# Mutations in a nanobody directed at very short patch repair endonuclease

The target is very short patch repair endonuclease from Pseudomonadota, an enzyme that nicks DNA at T:G mismatches. The site considered here comprises helical surfaces, a β-strand and a loop.

Target sequence: MADTLTPQERSERMRRIRGKNTKPEWLVRRMLHNAGYRYRLHRHSLPGKPDLVFPSRKIAVFVHGCFWHQHQGCKIAHIPKSRSGYWKQKFRRNVERDAANEAALENIGWRVIVVWECETADSESLLLRLTEELRLPSVS

Starting nanobody (VHH) sequence: QVQLQESGGGLVQAGGSLRLSCVASGRISDLDQHVWFRQAPGKERKFVAAIVGDLIAAAESVKGRFTISRDNAKNTVHLQMNSLKPEDTAVYYCHSRGKGYYYSYWGKGTQVTVSS

Residues are numbered sequentially along each chain, not by an antibody scheme. All structures and changes in binding are computed predictions, not measurements. Each round mutates the best design so far, called the incumbent. The starting nanobody has no reliably modelled position on the target.

## Round 1: R to F at position 97 and Y to G at position 102

Taken alone, this double CDR3 variant may well bind the target less tightly than the incumbent. It loses a positive charge at one position and an aromatic ring at the other. Neither design docks reliably, so contacts cannot explain the result, and the starting design stays.

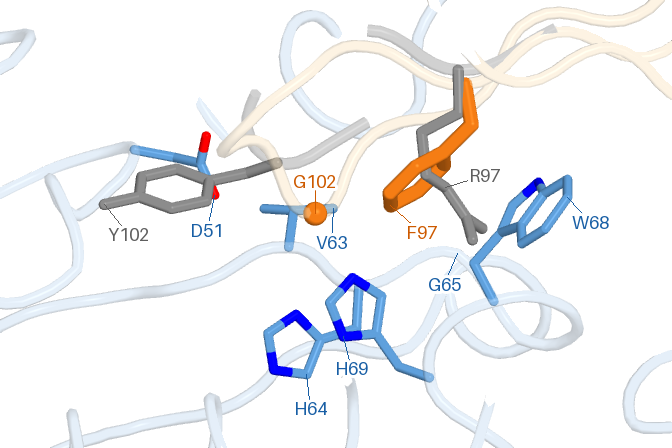
R to F at position 97 and Y to G at position 102, with the old binder overlaid on the new pose, old side chains gray, new ones orange, and target D51, V63, H64, G65, W68 and H69 blue. Only one of the repeated predictions is pictured each time, with dashes for its possible hydrogen bonds; only those that persist from model to model count as bonds in the text.

## Round 2: Y to G at position 101

Computationally, the binder carrying this CDR3 mutation binds comparably to the incumbent. Its placement remains uncertain with or without the ring, and the mutation is not kept.

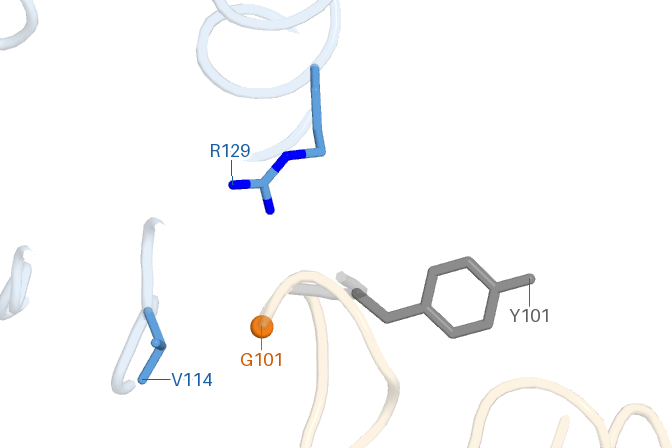
Y to G at position 101, with the old binder overlaid on the new pose near target V114 and R129.

## Round 3: L to F at position 31

Following this CDR1 mutation, the complex is predicted to be far more stable. A defined pose emerges, yet binder F31 makes no persistent target contact, so direct packing does not explain the gain. The larger ring may help organize the binder's own loops. This variant becomes the incumbent.

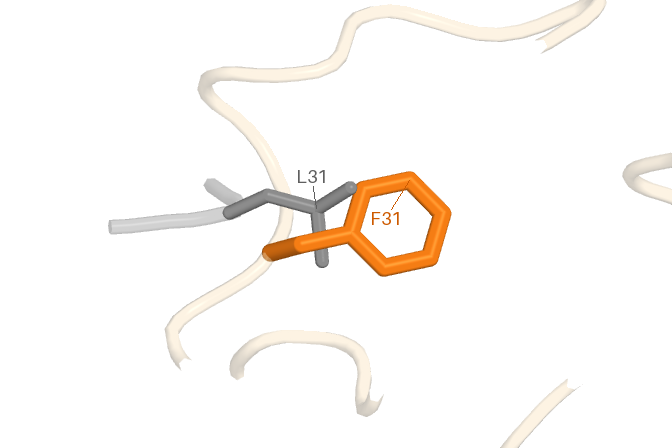
L to F at position 31, with no target residue near enough to show.

## Round 4: Y to A at position 101

This mutation is likely detrimental to binding, relative to the incumbent. Binder Y101 rests against target W116, whereas alanine meets target V114, and binder A57 gains contact with target V95. These small methyl contacts may not repay the lost aromatic packing in this design. Tyrosine is retained.

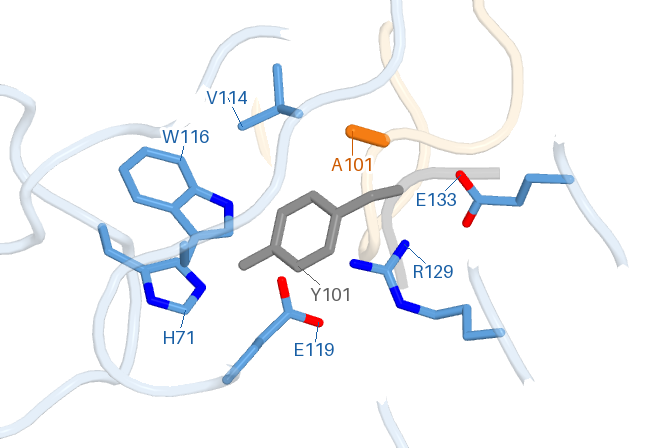
Y to A at position 101, among target H71, V114, W116, E119, R129 and E133.

## Round 5: A to P at position 58 and R to M at position 97

This variant may well bind far less tightly than the incumbent. Beforehand, binder A58 in CDR2 only grazes target E96, while binder R97 forms a salt bridge with target E102. Afterwards, no reliable pose remains. Methionine cannot supply the charge and proline may distort CDR2, but their effects are not separable. Both are discarded.

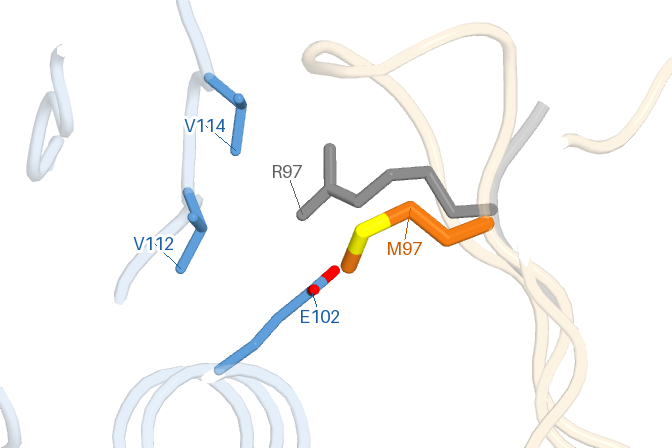
R to M at position 97, overlaid on the earlier pose beside target E102, V112 and V114.

## Round 6: A to Y at position 50 and Y to I at position 103

Computationally, the binder carrying this pair binds much less favorably than the incumbent. Binder A50 in CDR2 had brushed target V95, and Y103 in CDR3 had lain against target L136; the variant cannot be placed with confidence. Crowding at position 50 or loss of the ring at 103 could be responsible. Neither mutation is kept.

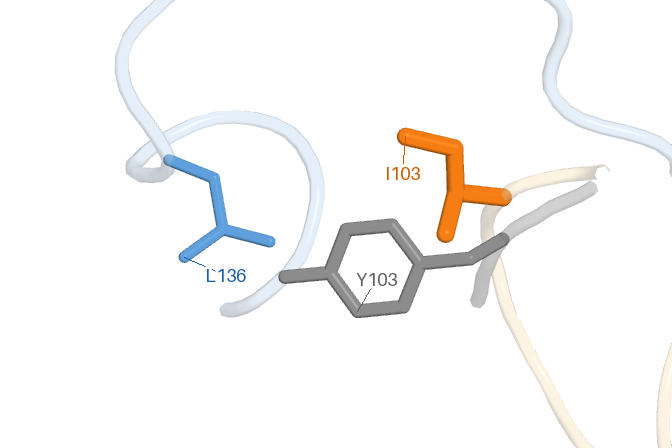
Y to I at position 103, overlaid on the earlier pose beside target L136.

## Round 7: R to P at position 97

Following this mutation, the modelled complex is far less stable. The defined pose disappears, along with the salt bridge to target E102. This result isolates binder position 97, although proline may act by constraining the backbone as well as by removing the charge. Arginine stays.

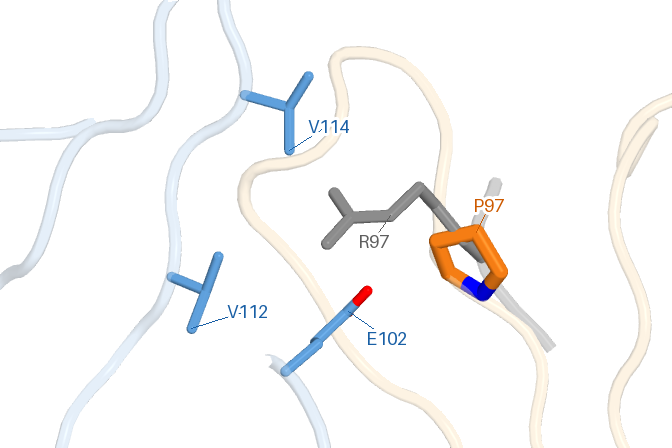
R to P at position 97, overlaid on the earlier pose near target E102, V112 and V114.

## Round 8: G to S at position 53

This CDR2 mutation is likely very detrimental to binding. Binder G53 makes only glancing contact with target Q72, yet the serine variant has no dependable pose. So slight a contact does not explain so large a loss. The incumbent is unchanged.

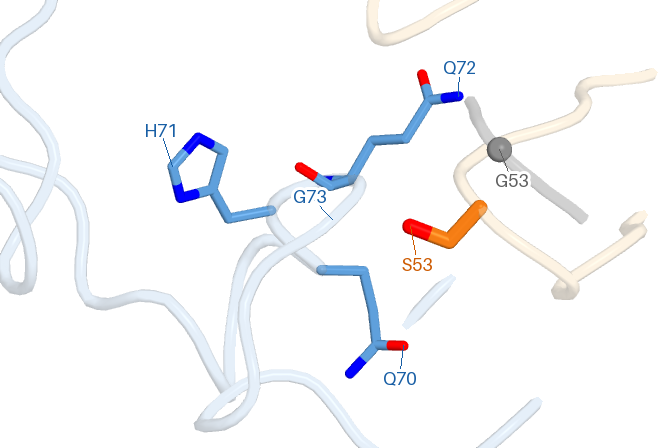
G to S at position 53, beside target Q70, H71, Q72 and G73.

## Round 9: F to S at position 31 and R to S at position 97

The double serine variant may well bind far less tightly than the incumbent. It no longer docks reliably. Binder F31 had no lasting target contact but proved useful in round 3, and binder R97 had paired with target E102. Either loss could contribute, and both mutations are dropped.

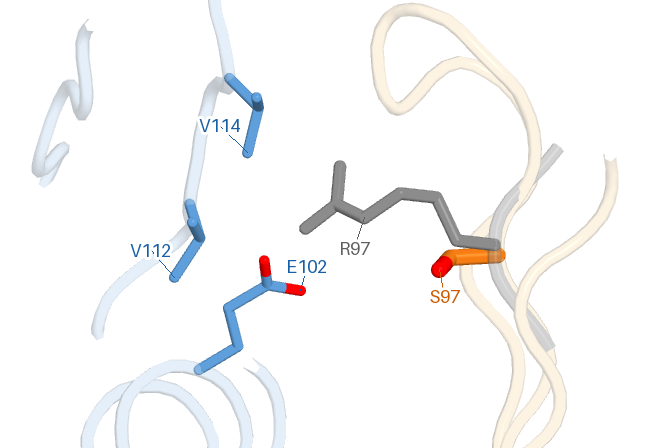
R to S at position 97, near target E102, V112 and V114.

## Round 10: V to Q at position 52

Computationally, the binder carrying this CDR2 mutation binds far more favorably than the incumbent. Valine packs against target V95, whereas glutamine hydrogen-bonds to the backbone of target H69 and Q70. Its longer, amide-tipped side chain plausibly anchors CDR2 to polar groups that valine cannot satisfy. This variant becomes the incumbent.

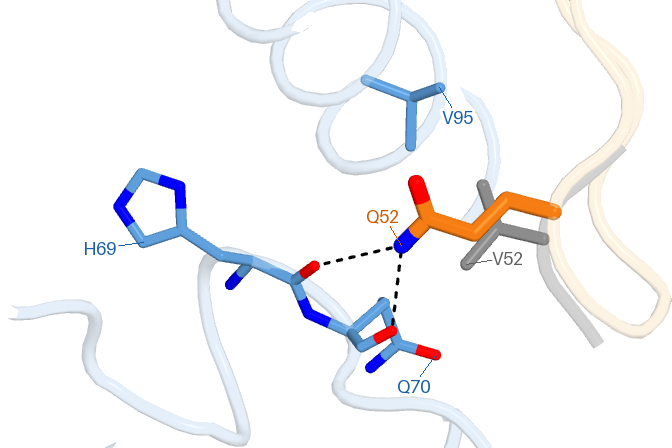
V to Q at position 52, with target H69, Q70 and V95.

## Round 11: L to I at position 55

Following this CDR2 mutation, the complex is predicted to be about equally stable. Leucine contacts target Q70 and F91; isoleucine adds target I79, R92 and V95, while binder Y101 loses its packing against target W116. The wider contact brings no evident net gain, and leucine stays.

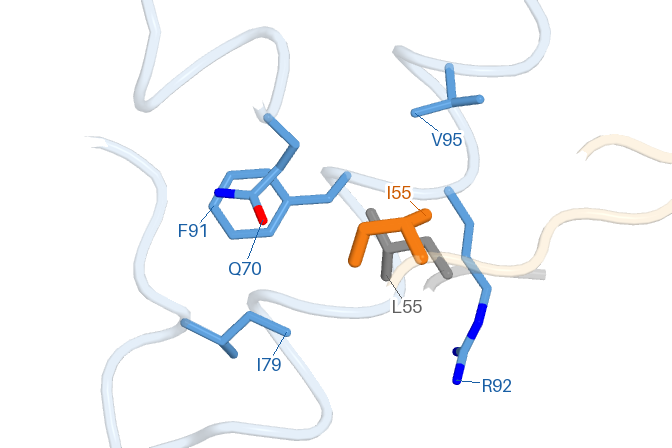
L to I at position 55, among target Q70, I79, F91, R92 and V95.

## Round 12: G to N at position 53 and Y to F at position 102

This pair is likely beneficial for binding, relative to the incumbent. Where glycine only skimmed target Q72, binder N53 lies along target Q70, H71 and Q72. It hydrogen-bonds to target Q70 and the backbone of G73 and A77, and its own backbone bonds to target Q72.

Binder Y102 had scarcely reached target E133. F102 nestles among target I113, V115, L126, R129, L130 and E133 and forms a main-chain hydrogen bond with target V114. Removing the hydroxyl plausibly lets the ring enter this largely nonpolar pocket.

Elsewhere, binder D32 gains hydrogen bonds to target H71 and W116, and binder L55 meets target K88. Binder Y101 and S104 lose their contacts with target W116 and E106, respectively. Both mutations are carried forward, and neither can be credited alone.

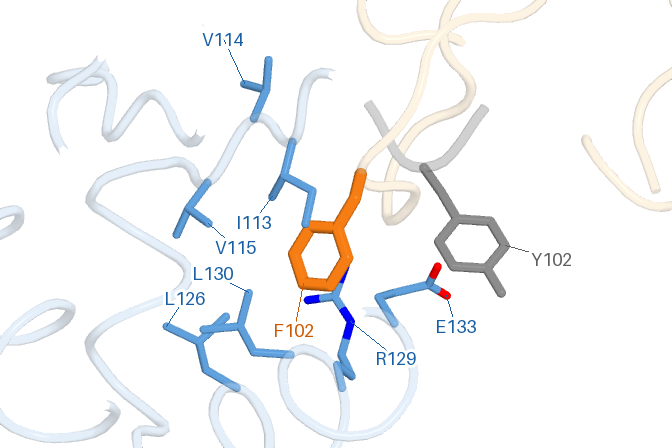
Y to F at position 102, among target I113, V114, V115, L126, R129, L130 and E133.

## Round 13: A to T at position 59

Taken alone, this CDR2 variant may well bind as tightly as the incumbent. Both side chains only graze target E96, suggesting a peripheral position. Alanine is retained.

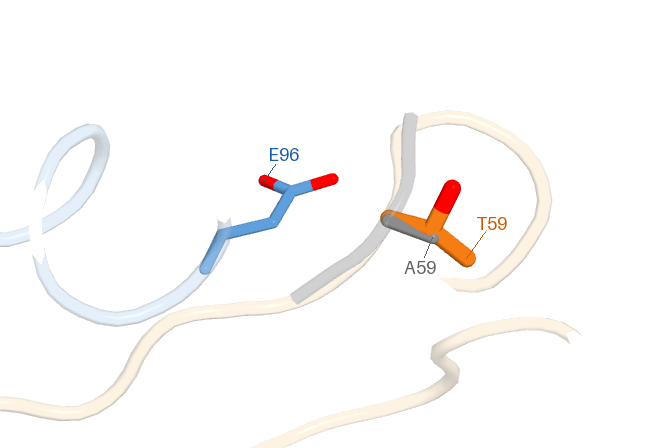
A to T at position 59, beside target E96.

## Round 14: V to M at position 35 and R to H at position 97

Computationally, the binder carrying these mutations binds much less favorably than the incumbent. Binder M35 in CDR1 contacts target A99, as valine does. Binder H97 still packs against target V114, but replaces the salt bridge to target E102 with a hydrogen bond and packing.

Binder W106 gains packing against target E106, while binder F37, N53 and I56 lose contacts with target A100, H71 and R92, respectively. The shorter, mostly neutral histidine may be a poor partner for glutamate, although methionine's bulk could also contribute. Neither is kept.

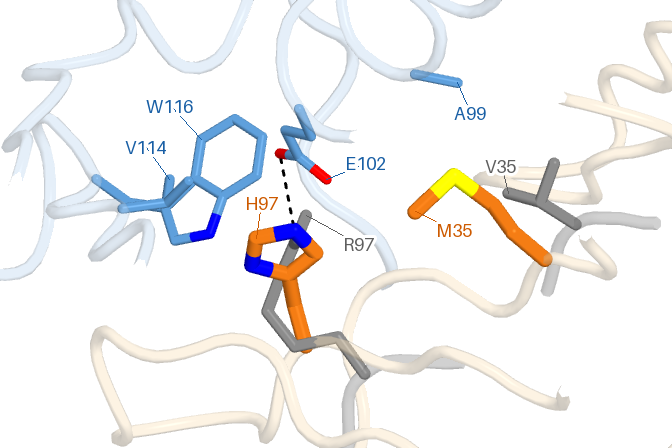
V to M at position 35 and R to H at position 97, with target A99, E102, V114 and W116.

## Round 15: F to L at positions 31 and 102

Following these mutations, the modelled complex is far less stable. Binder position 31 loses a marginal contact with target Q72. Binder L102 touches only target E133 and L136, giving up the pocket and the main-chain bond. Binder D32 loses both hydrogen bonds and F37 leaves target A100, although binder S104 regains target E106.

Leucine may fill the pocket poorly, but the pair also reverses the favorable mutation of round 3. Both phenylalanines stay.

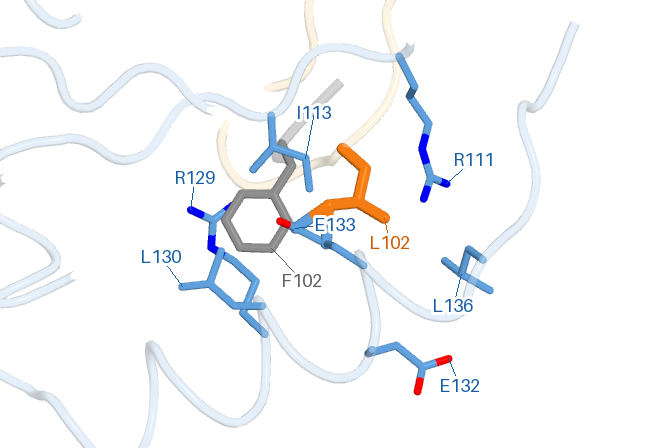
F to L at position 102, with target R111, I113, R129, L130, E132, E133 and L136.

## Round 16: G to P at position 100

This CDR3 mutation is likely neutral for binding. Either residue hydrogen-bonds through its backbone to target R129, which may explain the tolerance. Binder D32 gains packing against target W116, while binder K99 loses its bond to target Q72, and binder Y103 loses its bond to target R111 and packing against V112. Glycine is retained.

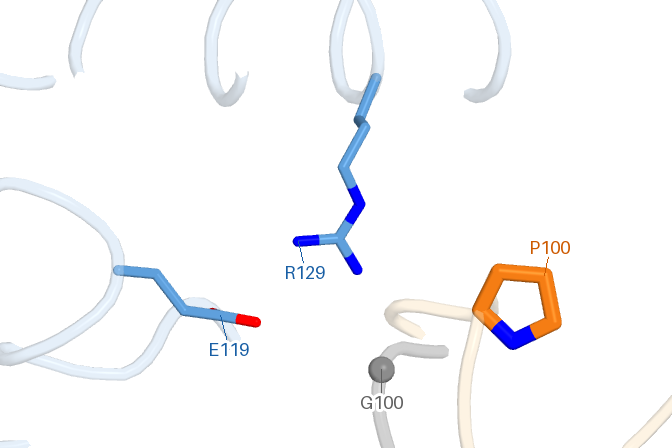
G to P at position 100, near target E119 and R129.

## The resulting design

The best design is that of round 12, predicted to bind far better than the start and modelled with a confident interface. It carries L to F at position 31, V to Q at position 52, G to N at position 53 and Y to F at position 102.

Final sequence: QVQLQESGGGLVQAGGSLRLSCVASGRISDFDQHVWFRQAPGKERKFVAAIQNDLIAAAESVKGRFTISRDNAKNTVHLQMNSLKPEDTAVYYCHSRGKGYFYSYWGKGTQVTVSS

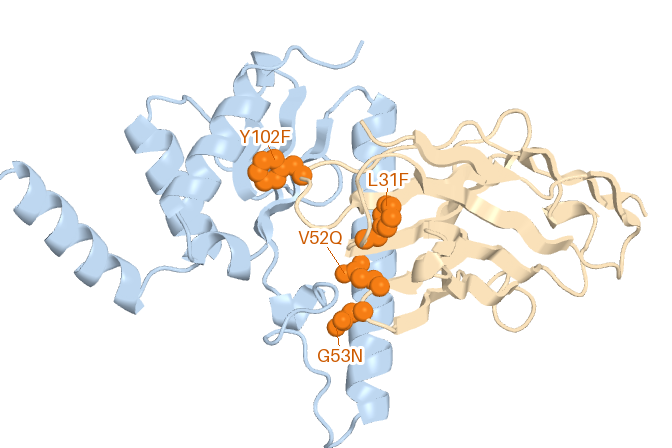
The whole final complex, with the target pale blue, the binder pale orange and side chains that differ from the start as orange spheres.

## What the target wants from a binder

The predictions favor amide side chains at binder positions 52 and 53, which hydrogen-bond to the target segment from H69 to A77. They favor a nonpolar ring at binder position 102, between the target strand bearing I113 and V115 and the helix bearing L126 and L130. The benefit of Q52 is isolated, whereas N53 and F102 are supported as a pair.

They also favor arginine at binder position 97, opposite target E102, and phenylalanine at position 31 despite its minimal contact. In the model, binder V35, F37, F47 and W106 cover the target helix around A99 and A103, with binder D32, L55 and Y103 extending the interface.

The predictions disfavor serine at binder position 53, alanine at 101 and every tested variant that replaces R97. Tyrosine at 50 combined with isoleucine at 103 also fares poorly. The substitutions tried at 55, 59 and 100 are tolerated but offer no expected gain, even where they add contacts.